# Editing a minibinder against a Kitasatospora collagenase

An arginine stood out at the binding site, a long, charged side chain on a strand of small alanine, serine and threonine residues. It belonged to the target, a microbial collagenase from an unclassified Kitasatospora, possibly represented here by a single domain. All structures and outcomes below were computed, and none was measured experimentally.

Target sequence: MRNCTCHLAVGAPRRPPTPGRGAPTAPECTGPDTRQLDRGCGRSGVAATAGNYAYFYLYVPAGTTGLTITAAGGTGNADLYYSGSDWATTGSSTARSTGGGNAETLTVSNPHAGYHYVSLYGQQSFGGVSVSTSY

Starting minibinder, 68 residues: QARRYRFRYPSGITIEFSAEQLERGRIEFGLTKPEDFVEALRRLLRRDPVRGMRVLARVAGAEFEEIN

The predicted pose of the binder on its target:
């Protein structure tokens, strides 16, 4: 076990979005909450300073067989955190994908219906990173 | 076909990952245990990732399986 997490998750999002659309090259998600990810879209240009987070969430419909979360591109060193219950942090997460650079992936099998949480953590300051989901 | 694994928490949340992710130390799971136990398990995971994952699953009440 590489991640010792003993901290309670931060609060849940209060503004869940609804719409999503498929796209061939992961276009920007268009909802009013820039933290929302959706099927077929992502968020680009993501940045944070070392020790800080960029937070995201998504709604997964019932019957989904897999959820893959990918970070890529940009500069710096972002680590990818996932939580199936609340905001994902270094102190409260289900799993993380780490390593040098920003290329990270996590896969959740048969995810429950409802909200899932994703964040990028600045292991070092990072910028220009893209985050997307496939489900 | 590359080997893949599943780690299923008691809650039902299931993380799937590749042997490469495991062996390179790219994928990590939350565990709430005393620091000296976690560090010992971390050292085992570096040396023998699959055995370390079986220990992790046992102490977390989770299931760990190969699916390829």
């Amino acid at each position: 076990m590489r991640n010792c997490t003993c901290h309670l998750a931060v609060g849940a999002p209060r503004r869940p979005p609804t719409p999503g659309r498929g796209a061939p090259t992961a276009p920007e998600c268009t909802g009013p909450d820039t933290r929302q990810l959706d099927r077929g879209c992502g968020r680009s240009g993501v940045a944070a300073t070392a020790g800080n987070y960029a937070y995201f969430y998504l709604y997964v419909p019932a019957g989904t067989t897999g959820l893959t979360i990918t970070a890529a591109g940009g500069t710096g060193n972002a680590d990818l955190y996932y939580s199936g219950s609340d905001w994902a942090t270094t102190g409260s997460s289900t799993a993380r994908s780490t390593g040098g650079g920003n290329a990270e992936t996590l896969t959740v099998s048969n995810p429950h219906a409802g909200y899932h949480y994703v964040s990028l953590y600045g292991q070092q300051s990072f910028g220009g990173v893209s985050v997307s989901t496939s489900y | 076909q590359a080997r893949r694994y599943r780690f299923r928490y008691p809650s039902g949340i299931t993380i799937e990952f590749s042997a490469e992710q495991l062996e390179r130390g790219r994928i990590e799971f939350g565990l709430t245990k005393p620091e000296d136990f976690v560090e010992a398990l971390r050292r085992l995971l570096r040396r023998d990732p699959v055995r370390g994952m079986r220990v992790l699953a046992r102490v977390a009440g989770a299931e760990f399986e190969e699916i390829n």

That arginine, target R96, formed a salt bridge and a backbone hydrogen bond with E28 in the binder's third strand. The binder's second strand paired with target T107 and S109, while binder I15 rested against target Y82, T94 and A95.

## Step 1: K33→V

Binder K33, in the third strand, had no steady contact with the target. With valine there, the design scored far above the start and became the current lead.

V33 made a backbone hydrogen bond with target C4, and the pose shifted. Binder L22, E23 and G25 gained contacts with target V10 or A12, while binder I27 lost its packing against target L106. Valine favors extended backbones, so it may have helped this strand pair with the target's N-terminal segment.

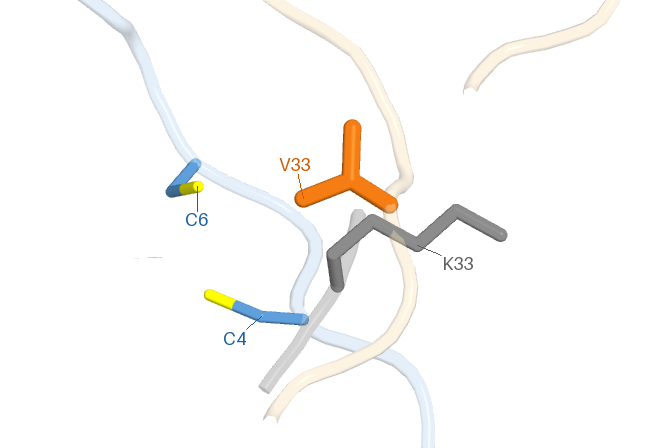
K33→V near target C4 and C6, with the old side chain in gray, the new one in orange and target residues in blue. Only one of the repeated predictions is pictured each time, with dashes for its possible hydrogen bonds; only those that persist from model to model count as bonds in the text.

## Step 2: G30→A

Binder G30, in the third strand, shared a backbone hydrogen bond with target T94. The alanine variant ranked lower than the current lead and was set aside.

A30 kept that bond and packed against target H7 and T94, and binder I27 regained target L106. These added contacts did not explain the decline.

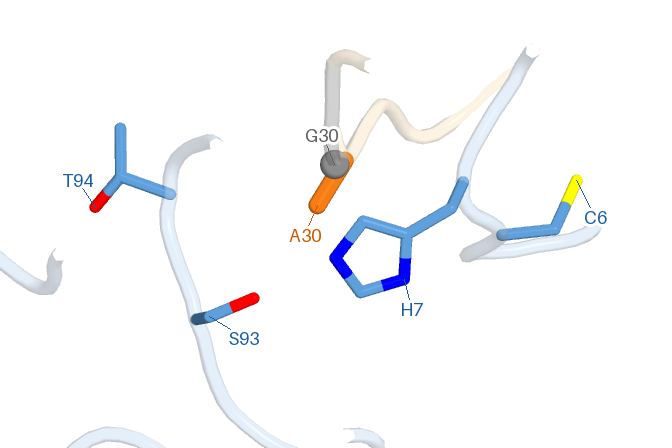
G30→A with target C6, H7, S93 and T94.

## Step 3: E23→Y

In the binder's first helix, E23 was hydrogen-bonded backbone to backbone with target A12. Predicted binding was far weaker with tyrosine, so glutamate stayed.

The variant could not be placed reliably on the target. Tyrosine could in principle make the same backbone bond, so the ring's bulk or the lost charge may have been responsible.

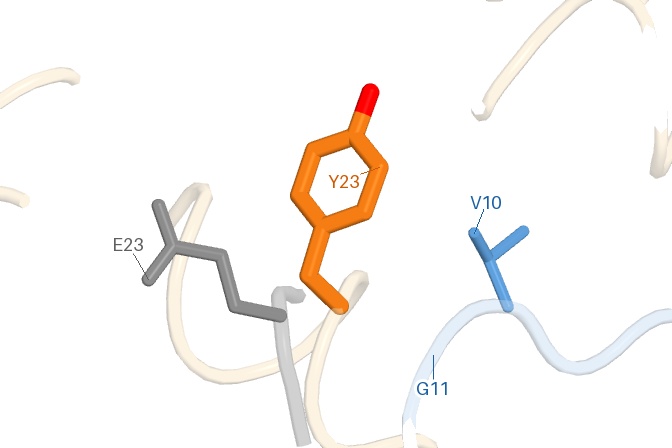
E23→Y with target V10 and G11.

## Step 4: E35→F

Binder E35, in the second helix, lay against target R2 and bonded to its backbone. Phenylalanine underperformed the current lead in silico by a wide margin and was dropped.

F35 retained both contacts, leaving the cause unclear. One possibility was that a negative charge suited the neighborhood of the target arginine better than an aromatic ring did.

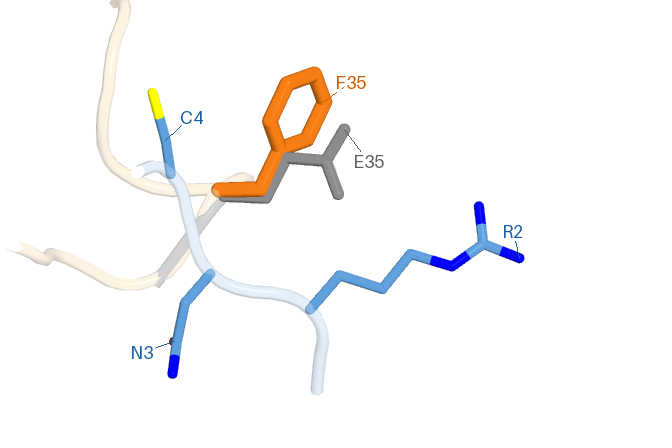
E35→F beside target R2, N3 and C4.

## Step 5: E16→L, I27→L and P49→G

Binder E16 paired with target T107 and hydrogen-bonded to target S109. Binder I27 grazed residues including target V10 and L106, and P49, in the binder's third helix, lay against target V10. Together the edits ranked far lower, and none was kept.

No dependable pose emerged. Losing a polar contact, removing a β-branched strand residue or placing flexible glycine in a helix could each have contributed.

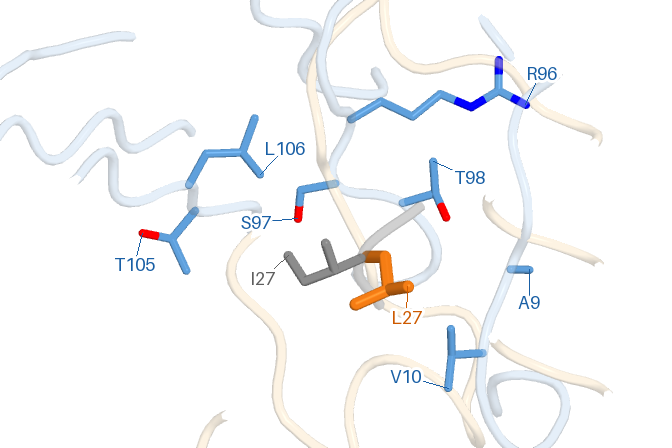
I27→L, overlaid on the earlier design's pose, among target residues including V10, R96 and L106.

## Step 6: D36→E and P49→V

Binder D36, in the second helix, had no stable target partner, whereas binder P49 touched target V10. This pair was predicted to bind better and became the current lead.

V49 still packed against target V10, and E36 only brushed target M1 and R2. Hydrogen bonds from binder E28 to target T98 and from binder L45 to target G11 disappeared. This comparison alone could not apportion the gain between the edits.

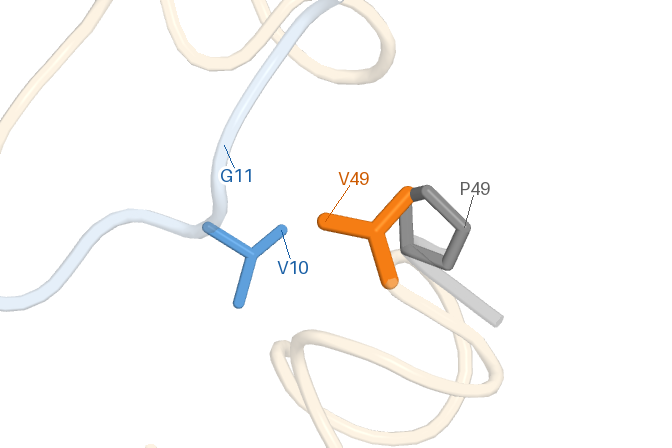
P49→V beside target V10 and G11.

## Step 7: V49→P

Binder V49, which rested on target V10, reverted to proline while E36 remained. The reversion scored below the current lead, so valine was carried forward.

P49 now met target G11, and both hydrogen bonds lost in step 6 returned. The isolated edit showed that valine was preferred even without those bonds, perhaps because it fitted target V10 better or constrained the helix less.

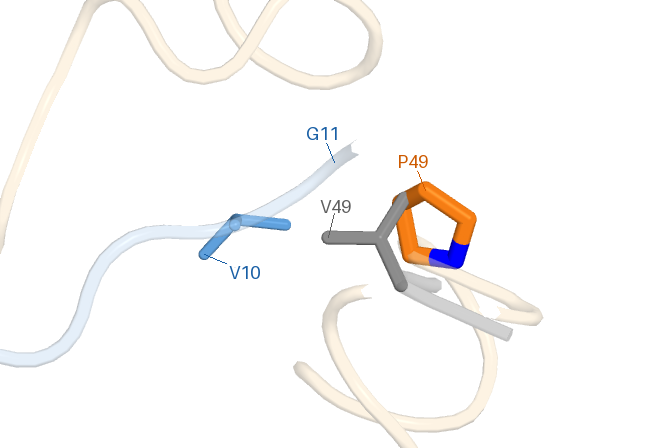
V49→P beside target V10 and G11.

## Step 8: L31→T

Binder L31, in the third strand, paired through its backbone with target C6. Threonine made predicted binding much weaker and was not adopted.

The variant's placement was uncertain. Threonine generally suits strands, so the likelier problem was the exchange of a large nonpolar side chain for a smaller, polar one.

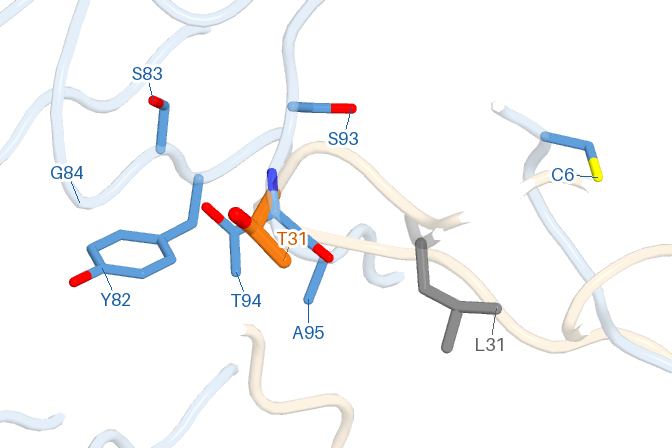
L31→T, overlaid on the earlier design's pose, near target C6, Y82, T94 and A95.

## Step 9: Y9→M, S18→P and G30→A

Y9, in the binder's first strand, packed against target T94 and hydrogen-bonded to its backbone. Binder G30 also bonded to that backbone, while binder S18, in the second strand, had no lasting target contact. The combination outperformed the current lead in silico and replaced it.

M9 kept the packing on target T94, A30 added packing on target H7 and T94, and P18 remained without a steady partner. Binder Q21 gained a hydrogen bond to target S97 and binder L22 reached target G11 and A12, although binder I13 and E16 lost some packing. Since G30→A alone had ranked lower in step 2, either the other edits outweighed it or its effect depended on the surrounding sequence.

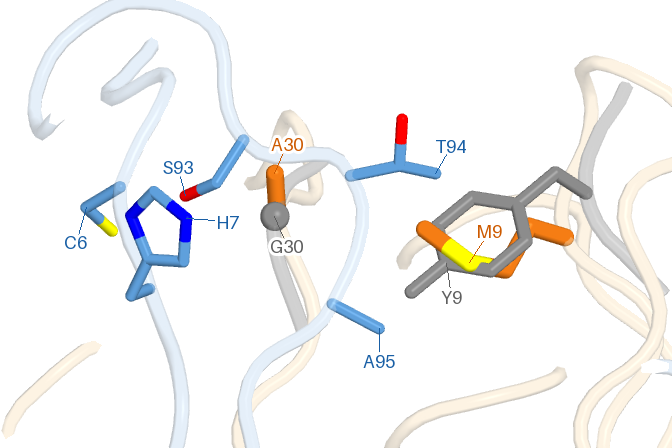
G30→A and Y9→M with target C6, H7, S93, T94 and A95.

## Step 10: R26→F and L56→Y

Binder R26, in the third strand, lay along target V10, G11 and A12 and hydrogen-bonded to the backbones of target A12 and T98. Binder L56, in the third helix, skimmed target L8. The double edit scored far below the current lead and was discarded.

There was no trustworthy pose to inspect. Phenylalanine lacks arginine's side-chain hydrogen bond donors, and tyrosine may have crowded the helix, but neither effect was isolated.

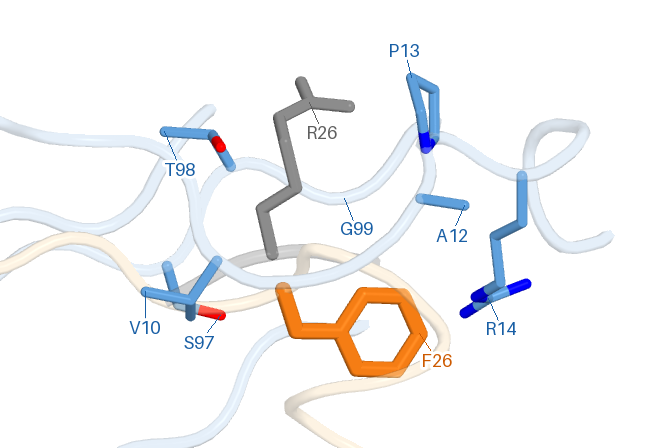
R26→F near target V10, A12, P13 and T98.

## Step 11: I13→V, F29→K and E36→K

Binder I13 touched target T94, and binder E36 lightly met target M1 and R2. Binder F29, in the third strand, paired with target L8 and packed against target V10. The variant was predicted to bind far worse, leaving the current lead unchanged.

Its position on the target was unresolved. A lysine charge beside nonpolar target residues was a plausible cause, though the other edits could not be excluded.

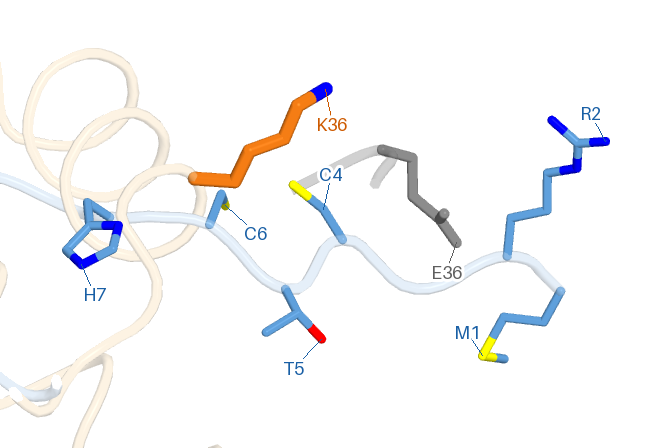
E36→K, overlaid on the earlier design's pose, near target M1, R2 and C4.

## Step 12: I15→L

Binder I15, in the second strand, sat against target A95. Its isomer leucine ranked lower, and isoleucine was retained.

L15 reached target V108 as well as A95. Some other contacts appeared, but binder L22 lost target G11 and A12, and binder R26 lost target V10. Moving the side-chain branch may have resettled the binder at that segment's expense.

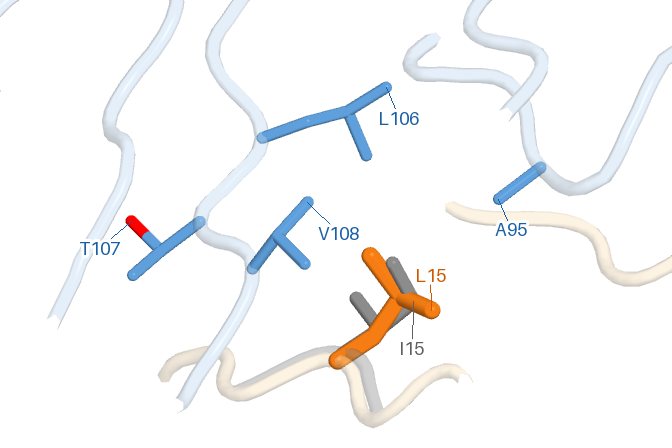
I15→L with target A95, L106, T107 and V108.

## Step 13: L22→F, R24→M and E36→K

In the binder's first helix, L22 packed against target V10 and G11 and bonded to the target A12 backbone, while R24 grazed target A12, G99 and G100. Binder E36 brushed target M1 and R2. Predicted binding became much weaker, and the edits were dropped.

F22 kept only target V10, M24 skimmed target R15, and K36 lay against target M1. Binder R26 and E35 also lost packing. The larger ring may have fitted the target loop poorly, but its share of the decline was unknown.

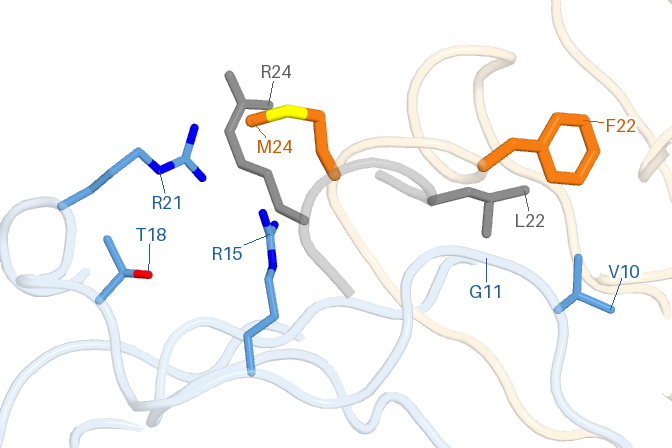
L22→F and R24→M near target V10, G11 and R15.

## Step 14: I13→L, R24→E and P34→F

Binder I13 rested on target T94 and binder P34 on target M1, while binder R24 made only glancing contacts. This set ranked far below the current lead and went no further.

L13 moved to target Y82, E24 formed a salt bridge with target R15, and F34 covered target M1 and N3. Meanwhile binder M9 lost target T94, and binder L22 lost target G11 and A12. The new interactions apparently did not compensate for what was disturbed.

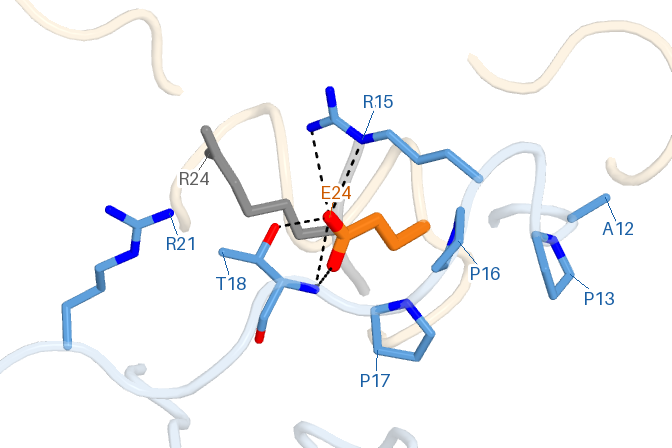
R24→E near target A12, P13 and R15.

## Step 15: V33→Y

Binder V33 paired with target C4 and packed against target L8. Tyrosine underperformed in silico, so valine remained.

Y33 preserved both contacts and added target C6. Despite gains elsewhere, binder L22 again lost target G11 and A12, and binder R26 lost target V10. Compact, β-branched valine seemed to suit this strand better than either tyrosine or the original lysine.

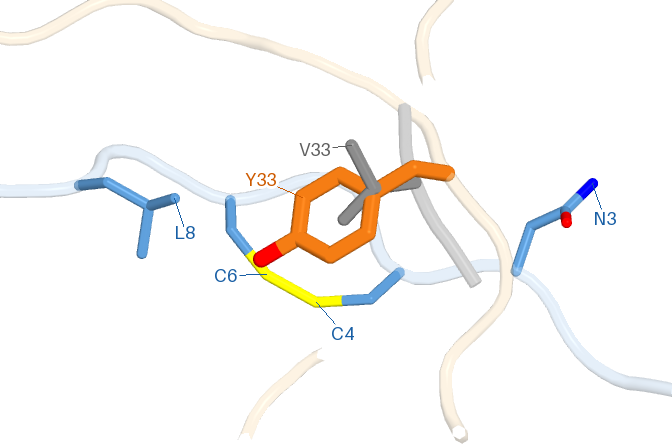
V33→Y with target N3, C4, C6 and L8.

## Step 16: T32→M and M53→Q

Binder T32, in the third strand, touched target N3 and hydrogen-bonded to target T5. Binder M53, in the third helix, leaned on target V10. The pair scored far below the current lead and was not kept.

The prediction gave no reliable arrangement of the complex. Either the loss of threonine's hydroxyl and strand preference or a polar amide beside target V10 could have been responsible.

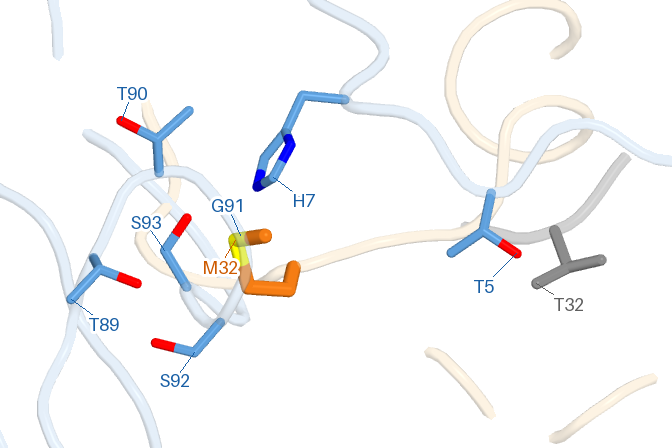
T32→M, overlaid on the earlier design's pose, near target T5, H7 and S93.

## The final design and what the target favors

The best design came from step 9 and ranked far above the start, with a confidently predicted interface. It carried Y9→M, S18→P, G30→A, K33→V, D36→E and P49→V.

Final sequence: QARRYRFRMPSGITIEFPAEQLERGRIEFALTVPEEFVEALRRLLRRDVVRGMRVLARVAGAEFEEIN

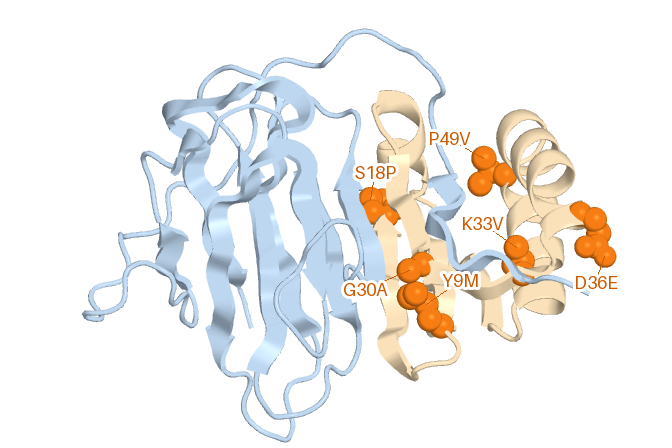
The whole final complex, with the target in pale blue, the binder in pale orange and side chains that differ from the start as orange spheres.

The predictions favored a binder built on backbone pairing. Binder positions 26, 28 and 30 paired with target T98, R96 and T94, while the alternating positions 27, 29, 31, 33 and 35 paired with target V10, L8, C6, C4 and R2. Binder T14 and E16 added pairing with target S109 and T107, and binder E28 supplied the countercharge to target R96.

Single edits supported β-branched nonpolar side chains at binder positions 15, 33 and 49, leucine at 31, and glutamate at 23 and 35. Target V10 was surrounded by nonpolar binder L22, F29, L45, V49 and M53, while binder R26 and T32 contributed hydrogen bonds. Apart from V49, support for those side chains came only from modelled contacts or combined edits.

The predictions disfavored the aromatic rings tried at binder positions 23, 33 and 35, threonine at 31, and changes that loosened binder L22 and R26 from target V10 through A12. Extra contacts, even a new salt bridge, were no guarantee of stronger predicted binding.